An arginine on one of the target's helices stood out at this site, met in the starting model by acidic side chains from both the heavy (VH) and light (VL) chains of an antibody Fv. The target was cystatin-A/B from the mussel Mytilus galloprovincialis. All structures and binding changes described here were computed predictions, not experimental observations.

Target sequence: MMCGGLGNIVDADDDVKVLVEQVRRHLLTGAVNEKTGKNYGKLAALKYGTQVVAGTNYFVKVKSDDGSILHLRIYQPLPHTNQPAELHSVQENKSEEETLTYF

Starting Fv: VH: QVQLQQPGAELVKPGASVKMSCKASGYTFTSYAITWVKQRPGQGLEWIGDILPAYGTANYNEKFKSKATLTVDTSSSTAYMQLRSLTSEDSAVYYCARFDLGVFGGGAYESYWGQGTSVTVSS VL: DIVLTQSPVSLAVSLGQRATISCRASESVEFDGINWMYWYQQKPGQAPKLLIYRASKLASGIPARFSGSGSRTDFTLTIHPVEADDVATYYCQQEESSPYTFGGGTKLEIK

Predicted structure:
């Protein structure tokens, strides 16, 4: 399936910060705790990029209270479907300087 | 239309257990967490916990970990809360709720609540 | 646990006037630049209803005469002008950290 390229990496806005908390707190399918087997507290959203698919993939760099860096991939279906986002993938043990990439 | 249906009342004896239901309709049950809230007269509202039906995994207020168990039955789109070792302190109205998640939750910010189950513990 | 203290416990306001309800948190409810504070209205015999999310944003279907303000530890719900339909108890709730605690409530009456 042909997907759009990863867009520019920018600072997280409030919408992305809320999305990160929703997948951290188990309010959405795929929750961070389920994917990692850990019990993270609130995650600070640093940077993100998007990829156009049938909807939007959000690639988000986050920082935990212990200083760990994670990269999240969160899928948002097209708006008209009225379906919530889902956490599809988590990469742990990233460095803060490491650039978000497609994964 | 999103609806959460709860039984109206439960009368139970001290020391017993009660399991109450929250039947969901009008949305994809597995995609949204169900939150449980306790309300005693004069004590206000207390968050008990929430459960995400896709996994059946619950997060609890530590105060309620030994009192409450949250479960789901996805085939009937029903969430359950069981309270055990009932005392008069457990007499309250218990609500289930689901929240819209805004732009990422497929709707506007809004809350959907059951009408509450009134639990009365008496000997 | 973050304790939320509401004041006043009750108030009576004339129709058309301003009602102001305060919620003070024992610790900041701000994380990552977002204030994780919510306001609910509960009428007798009914479930709570969301009014304000993330301190200042109006929930769907809520009239603009409700507004929220504040940050960190000090928050305010304002109702202006007060209407008869506003007779209810109002609760603040924080979701910065578990357990997600509520204030003790403020009862609004029409005088």
């Amino acid at each position: 399936m042909m997907c759009g390229g990863l867009g520019n990496i920018v600072d997280a806005d409030d919408d992305v910060k809320v999305l990160v908390e929703q997948v951290r707190r188990h309010l959405l399918t795929g929750a961070v705790n389920e994917k990692t087997g850990k019990n993270y507290g609130k995650l600070a959203a640093l940077k993100y990029g998007t990829q156009v698919v049938a909807g939007t993939n959000y690639f988000v760099k986050v920082k935990s209270d212990d200083g760990s860096i994670l990269h999240l991939r969160i899928y948002q279906p097209l708006p008209h479907t009225n379906q919530p986002a889902e956490l599809h993938s988590v990469q742990e043990n990233k460095s803060e300087e490491e650039t978000l990439t497609y994964f | 239309q999103v609806q959460l249906q709860q039984p109206g009342a439960e009368l139970v004896k001290p020391g017993a257990s009660v399991k109450m239901s929250c039947k969901a309709s009008g949305y994809t049950f597995t995609s949204y967490a169900i939150t449980w809230v306790k309300q005693r007269p004069g004590q206000g509202l207390e968050w008990i916990g929430d459960i995400l039906p896709a996994y059946g995994t619950a997060n609890y207020n530590e105060k309620f970990k030994s009192k409450a168990t949250l479960t789901v039955d996805t085939s009937s789109s029903t969430a359950y809360m069981q309270l055990r070792s009932l005392t008069s302190e457990d007499s309250a109205v218990y609500y289930c709720a689901r929240f819209d998640l805004g732009v990422f939750g497929g709707g506007a910010y809004e809350s959907y609540w059951g009408q509450g189950t009134s639990v009365t513990v008496s000997s | 646990d973050i304790v939320l203290t509401q004041s006043p416990v009750s108030l009576a306001v004339s129709l058309g006037q301003r009602a102001t309800i305060s919620c003070r948190a024992s610790e900041s409810v701000e994380f990552d630049g977002i204030n994780w504070m919510y306001w609910y209205q509960q009428k007798p015999g009914q479930a709570p209803k969301l009014l304000i999310y993330r301190a200042s944003k109006l929930a769907s279907g809520i009239p603009a005469r409700f507004s929220g303000s504040g940050s960190r530890t000090d928050f305010t719900l304002t109702i202006h002008p007060v209407e008869a339909d506003d007779v209810a108890t109002y609760y603040c709730q924080q979701e910065e950290s578990s357990p997600y605690t509520f204030g003790g409530g403020t009862k609004l009456e029409i005088k």

Residues are numbered sequentially along each chain, not by an antibody scheme. The arginine was target Arg25, which formed salt bridges with VH Asp50 and VL Glu95 and lay against VL Tyr100.

Round 1 changed VH leucine 101 to methionine and VL aspartate 32 to glutamate. The leucine had touched target Gln22 and Leu28, while the aspartate had a salt bridge to target Lys17 and a hydrogen bond to the Ala45 backbone. The pair was predicted to impair binding. Methionine traded Leu28 for Leu27, and glutamate lost the salt bridge, perhaps because its longer side chain misplaced the charge.

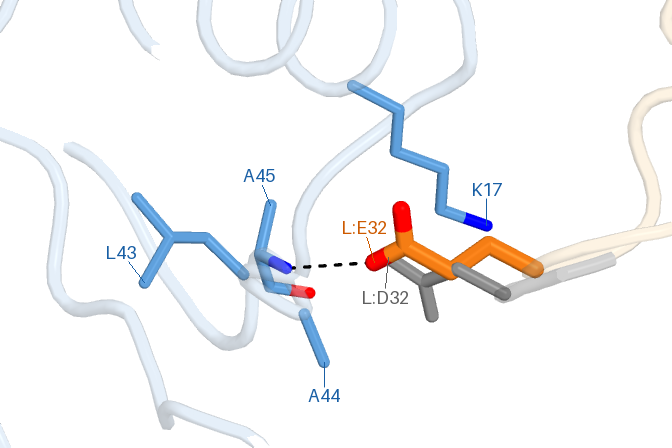
VL aspartate 32 to glutamate beside target Lys17, Ala44 and Ala45, with the old side chain gray, the new one orange and target residues blue. Dashes in these pictures mark polar contacts in a single prediction; the text goes by what most predictions agree on, which may be fewer bonds.

Round 2 took VH glycine 106 to tryptophan and VL serine 97 to tryptophan. The glycine had only grazed target Asn82 and Gln83, and the serine Lys42. This design scored far below the start. The VH tryptophan reached target Gln76 and Pro79 and the VL one lay against Lys42, but the pose shifted, suggesting that the added bulk did not fit the original arrangement.

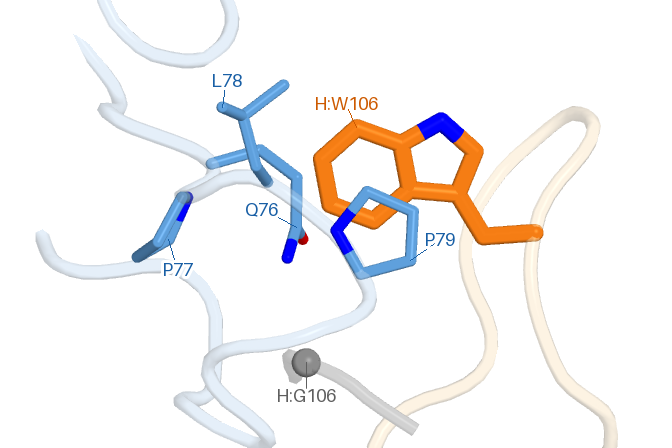
VH glycine 106 to tryptophan near target Gln76 and Pro79, with the old binder laid onto the new pose.

In round 3, VH aspartate 50 went to glutamate and VH tyrosine 55 to arginine. The aspartate had paired with target Arg25, and the tyrosine had covered Thr29, Gly30 and Glu34. Predicted binding was about unchanged, so the starting design stayed. Glutamate kept the bridge to Arg25, and arginine made one to Glu34, possibly offsetting the tyrosine's lost contacts.

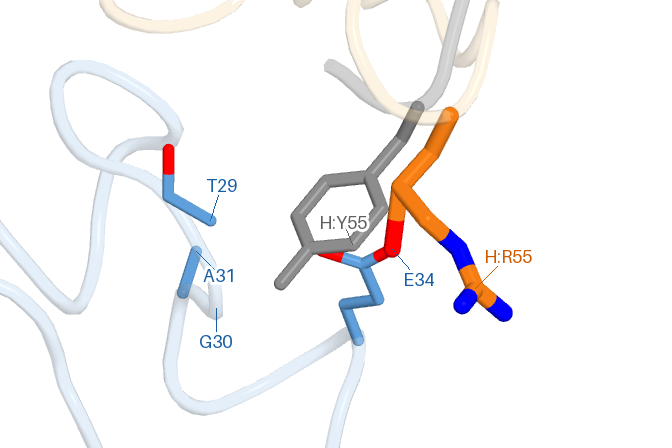
VH tyrosine 55 to arginine near target Thr29, Gly30 and Glu34.

Round 4 changed VL phenylalanine 31 to tryptophan and VL isoleucine 34 to threonine. These had rested on target Lys42, Leu43 and Ala44, and on Asp14 and Lys17, respectively. The substitutions were predicted to destabilize the complex greatly. No reliable pose emerged, so contacts could not explain the loss.

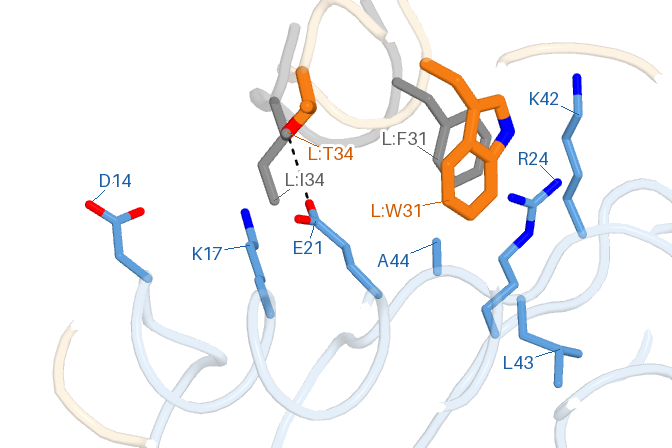
VL phenylalanine 31 to tryptophan and isoleucine 34 to threonine, with target Asp14, Lys17, Lys42 and Ala44.

Round 5 combined VH tyrosine 32 to leucine with VL tyrosine 100 to proline. The VH ring had lain on target Pro84, the VL ring on Arg25. The result scored far below the start. Leucine still reached Pro84, but proline made no lasting contact, the pose moved, and VH Asp50 lost its bridge to Arg25. The VL ring may have helped hold that arginine in place.

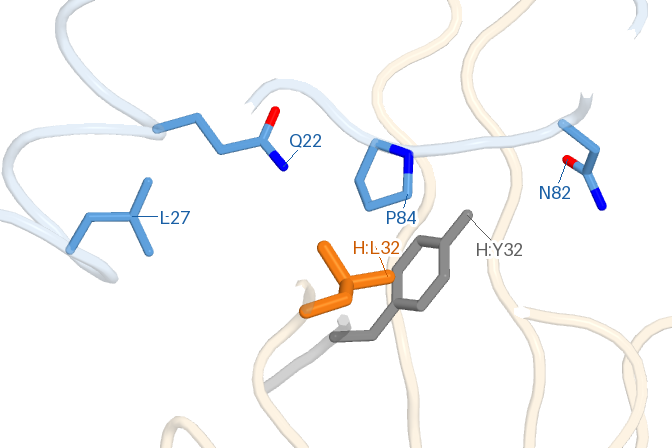
VH tyrosine 32 to leucine near target Asn82 and Pro84.

Round 6 changed VH tyrosine 32 to tryptophan and VH leucine 101 to proline. The tyrosine had contacted target Pro84, and the leucine Gln22 and Leu28, with a backbone hydrogen bond to Gln22. The pair was predicted to improve binding and became the best design so far. Tryptophan stayed on Pro84, while proline, which has no backbone NH, lost the hydrogen bond and settled against Val18 and Gln22. Nearby, VH Val103 gained target Asp15 and Val18, and the VH Phe104 backbone bonded to Asp15. Proline may have shaped the loop to fit the helix, although neither substitution was tested alone.

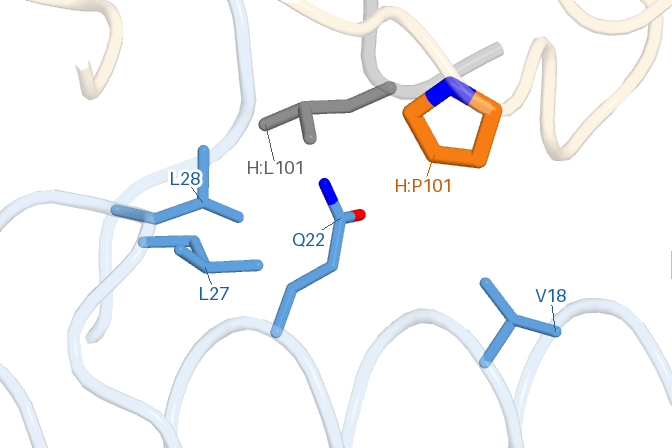
VH leucine 101 to proline beside target Val18, Gln22 and Leu28.

On that background, round 7 took VH tyrosine 55 to lysine and VL aspartate 32 to asparagine. The tyrosine now touched target Thr29, and the aspartate still engaged Lys17, Ala44 and the Ala45 backbone. This design scored above its parent and replaced it as the best design so far. Lysine formed a salt bridge with target Glu34, and VL Tyr100 gained a hydrogen bond to Arg25. Asparagine gave up the bridge to Lys17 but kept the other contacts, so size and hydrogen bonding probably mattered more there than charge.

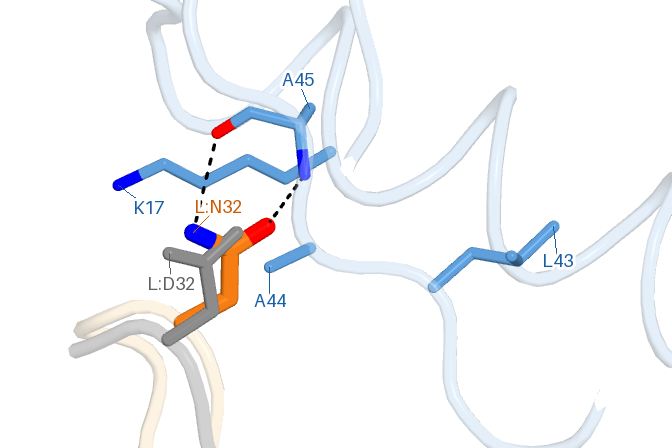
VL aspartate 32 to asparagine beside target Lys17, Ala44 and Ala45.

Round 8 changed VH alanine 33 to arginine and VL glycine 33 to isoleucine. The alanine had sat against target Leu27, and the glycine had brushed Lys17. Binding was predicted to be impaired. Arginine bonded to the target His26 backbone and isoleucine added little, while VH Asp50, Leu52 and Pro101 lost packing contacts. The arginine may have crowded its neighbors.

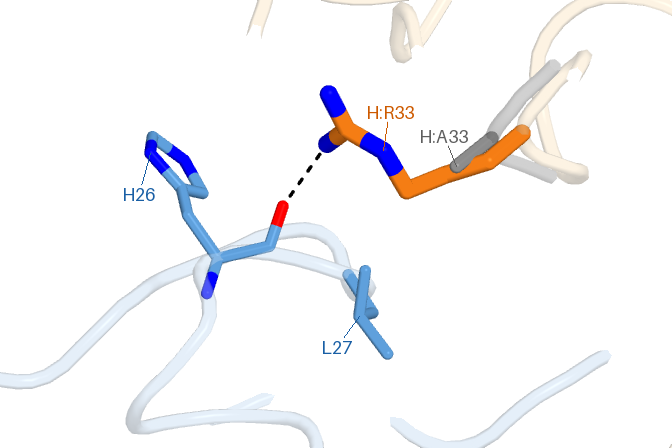
VH alanine 33 to arginine beside target His26 and Leu27.

In round 9, VH leucine 52 became valine and VL glutamate 95 became proline. The leucine had nestled against target Leu27 and Leu28, and the glutamate had paired with Arg25. The design scored far below the best so far. Valine touched His26 instead, proline hardly reached the target, and VH Asp50 also lost its salt bridge. Leaving Arg25 without its acidic partners was a likely cost, as was the lost hydrophobic packing.

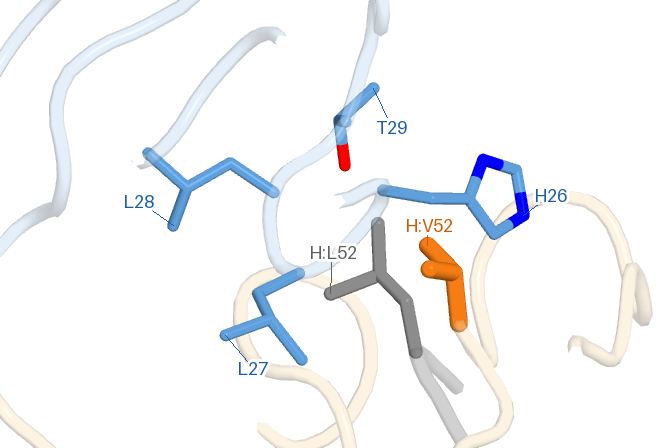
VH leucine 52 to valine near target His26, Leu27 and Leu28.

Round 10 paired VH leucine 52 to arginine with VL tyrosine 100 to phenylalanine. The leucine had contacted target Leu27 and Leu28, and the tyrosine had packed against and hydrogen-bonded to Arg25. A large destabilization of the complex was predicted. Arginine bridged to target Glu34, but phenylalanine, lacking a hydroxyl, lost the hydrogen bond, and VH Asp50 again parted from Arg25. The new charge pair apparently could not repay these losses.

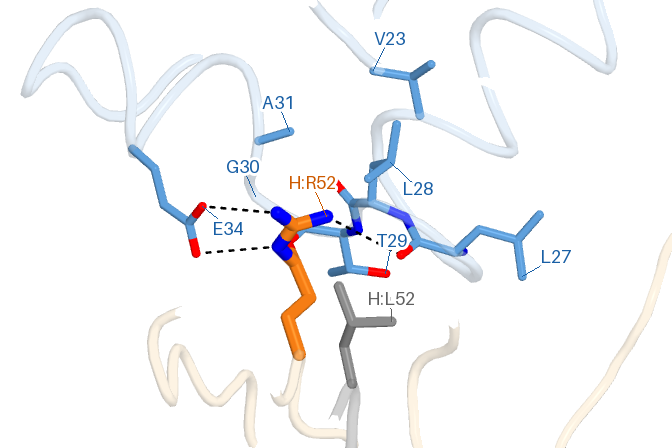
VH leucine 52 to arginine among target Leu27, Leu28, Gly30 and Glu34.

Round 11 changed VH serine 31 to arginine and VH phenylalanine 104 to asparagine. The serine had touched target Pro84, and the phenylalanine a largely hydrophobic patch of Asp15, Val16, Leu19, Tyr48 and Tyr58. The design scored about level with the best so far and was not kept. Asparagine left the patch for target Gln76, while arginine added a salt bridge to Glu86. Either the bridge compensated, or the ring mattered less than its contacts suggested.

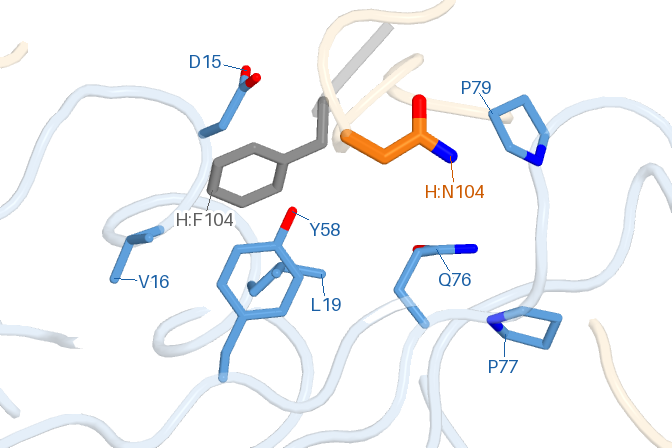
VH phenylalanine 104 to asparagine near target Leu19, Tyr58 and Gln76.

Round 12 took VH phenylalanine 104 to tyrosine and VL tryptophan 36 to isoleucine. The phenylalanine had occupied the same patch, and the tryptophan had covered target Val18 and Glu21. These substitutions were predicted to impair binding severely. Tyrosine retained only Asp15 and Tyr58, and isoleucine scarcely reached the helix. Since losing the patch had been tolerated in round 11, the missing tryptophan was the likelier cause.

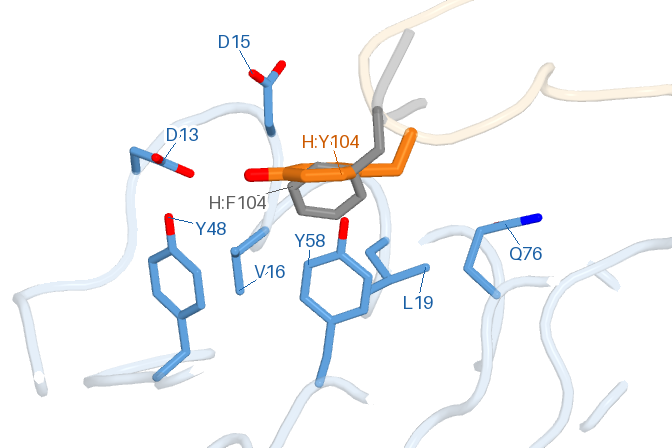
VH phenylalanine 104 to tyrosine near target Asp15, Leu19 and Tyr58.

Round 13 combined VH phenylalanine 104 to asparagine with VL tyrosine 100 to lysine, replacing the rings on the target's Leu19 patch and on Arg25. It scored far below the best design so far. Asparagine again touched target Gln76, while lysine put a positive charge beside Arg25, whose bridge to VH Asp50 broke. The contrast with round 11 pointed to repulsion from the lysine, although VH Arg31 was also absent here.

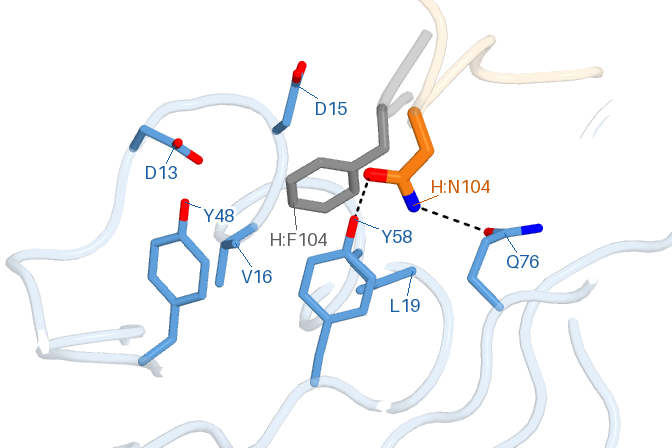
VH phenylalanine 104 to asparagine with target Asp15, Tyr48, Tyr58 and Gln76.

Round 14 changed VH leucine 52 to arginine and VH phenylalanine 104 to leucine. The old residues had contacted target Leu27 and Leu28, and the Leu19 patch, respectively. The pair was predicted to destabilize the complex. The new leucine kept part of the patch, and arginine again bridged to Glu34 but no longer packed against the target leucines. The loss was smaller than in round 10, perhaps because VL Tyr100 and the Arg25 salt bridges survived.

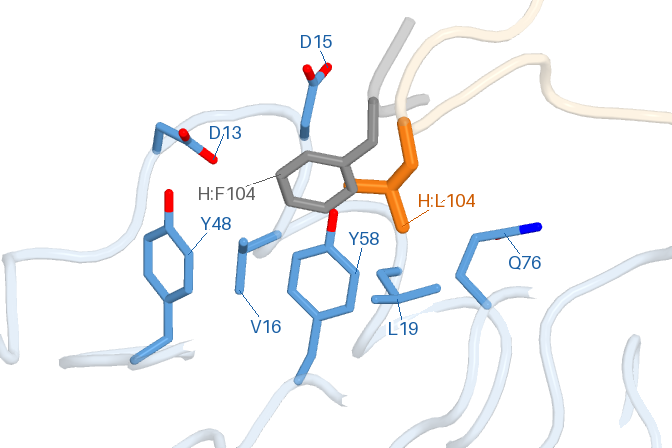
VH phenylalanine 104 to leucine near target Asp15, Leu19 and Tyr58.

Round 15 took VL asparagine 32 to lysine and VL isoleucine 34 to tyrosine. Both had touched target Lys17, with the asparagine also reaching Ala44 and Ala45, and the isoleucine Asp14. The design scored far below the best so far. No pose could be trusted, leaving repulsion from Lys17 and crowding by tyrosine as conjectures.

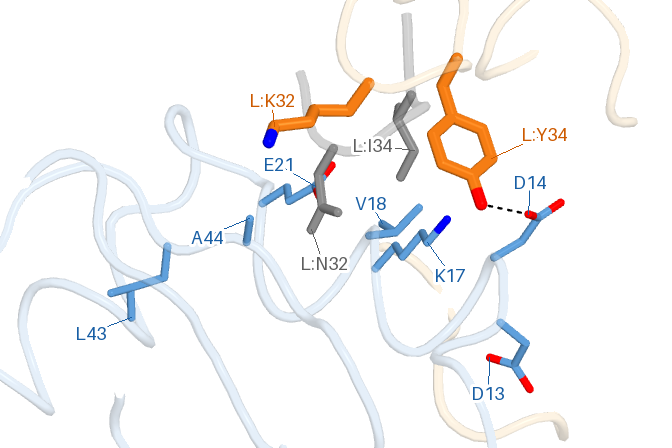
VL asparagine 32 to lysine and isoleucine 34 to tyrosine, with target Asp14, Lys17 and Ala44.

The best design overall came from round 7, carrying VH Trp32, Lys55 and Pro101 and VL Asn32. It scored far above the start, with a confidently predicted interface.

Final Fv: VH: QVQLQQPGAELVKPGASVKMSCKASGYTFTSWAITWVKQRPGQGLEWIGDILPAKGTANYNEKFKSKATLTVDTSSSTAYMQLRSLTSEDSAVYYCARFDPGVFGGGAYESYWGQGTSVTVSS VL: DIVLTQSPVSLAVSLGQRATISCRASESVEFNGINWMYWYQQKPGQAPKLLIYRASKLASGIPARFSGSGSRTDFTLTIHPVEADDVATYYCQQEESSPYTFGGGTKLEIK

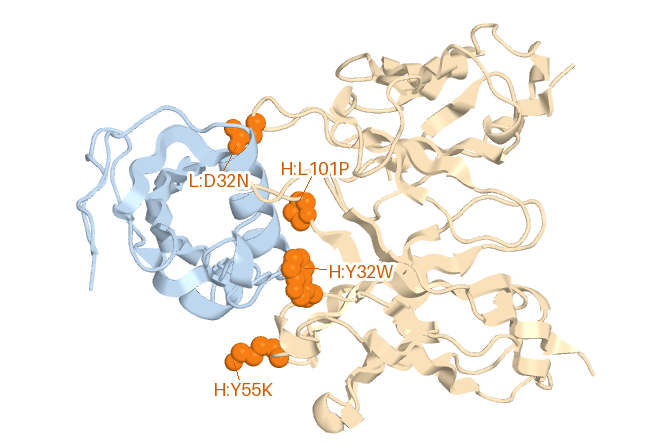
The final complex, with the target pale blue, the binder pale orange and side chains that differ from the start as orange spheres.

The predictions favored, above all, keeping target Arg25 surrounded by acids at VH 50 and VL 95 and a tyrosine at VL 100. They also favored hydrophobic cover, with VH Ala33 and Leu52 on target Leu27 and Leu28, VL Trp36 and VH Pro101 along the helix at Val18, and VH Trp32 on Pro84. A lysine at VH 55 suited target Glu34, and a short polar side chain at VL 32 suited the Ala45 backbone. VH Phe104 fitted the Leu19 patch but seemed replaceable.

The models argued against positive charge beside Arg25, bulky replacements for the small residues at VH 33, VH 106 and VL 97, and disturbing VL Phe31 and Ile34. New salt bridges did not rescue designs that lost established contacts. Because substitutions always came in pairs, each preference for a single position remained an inference.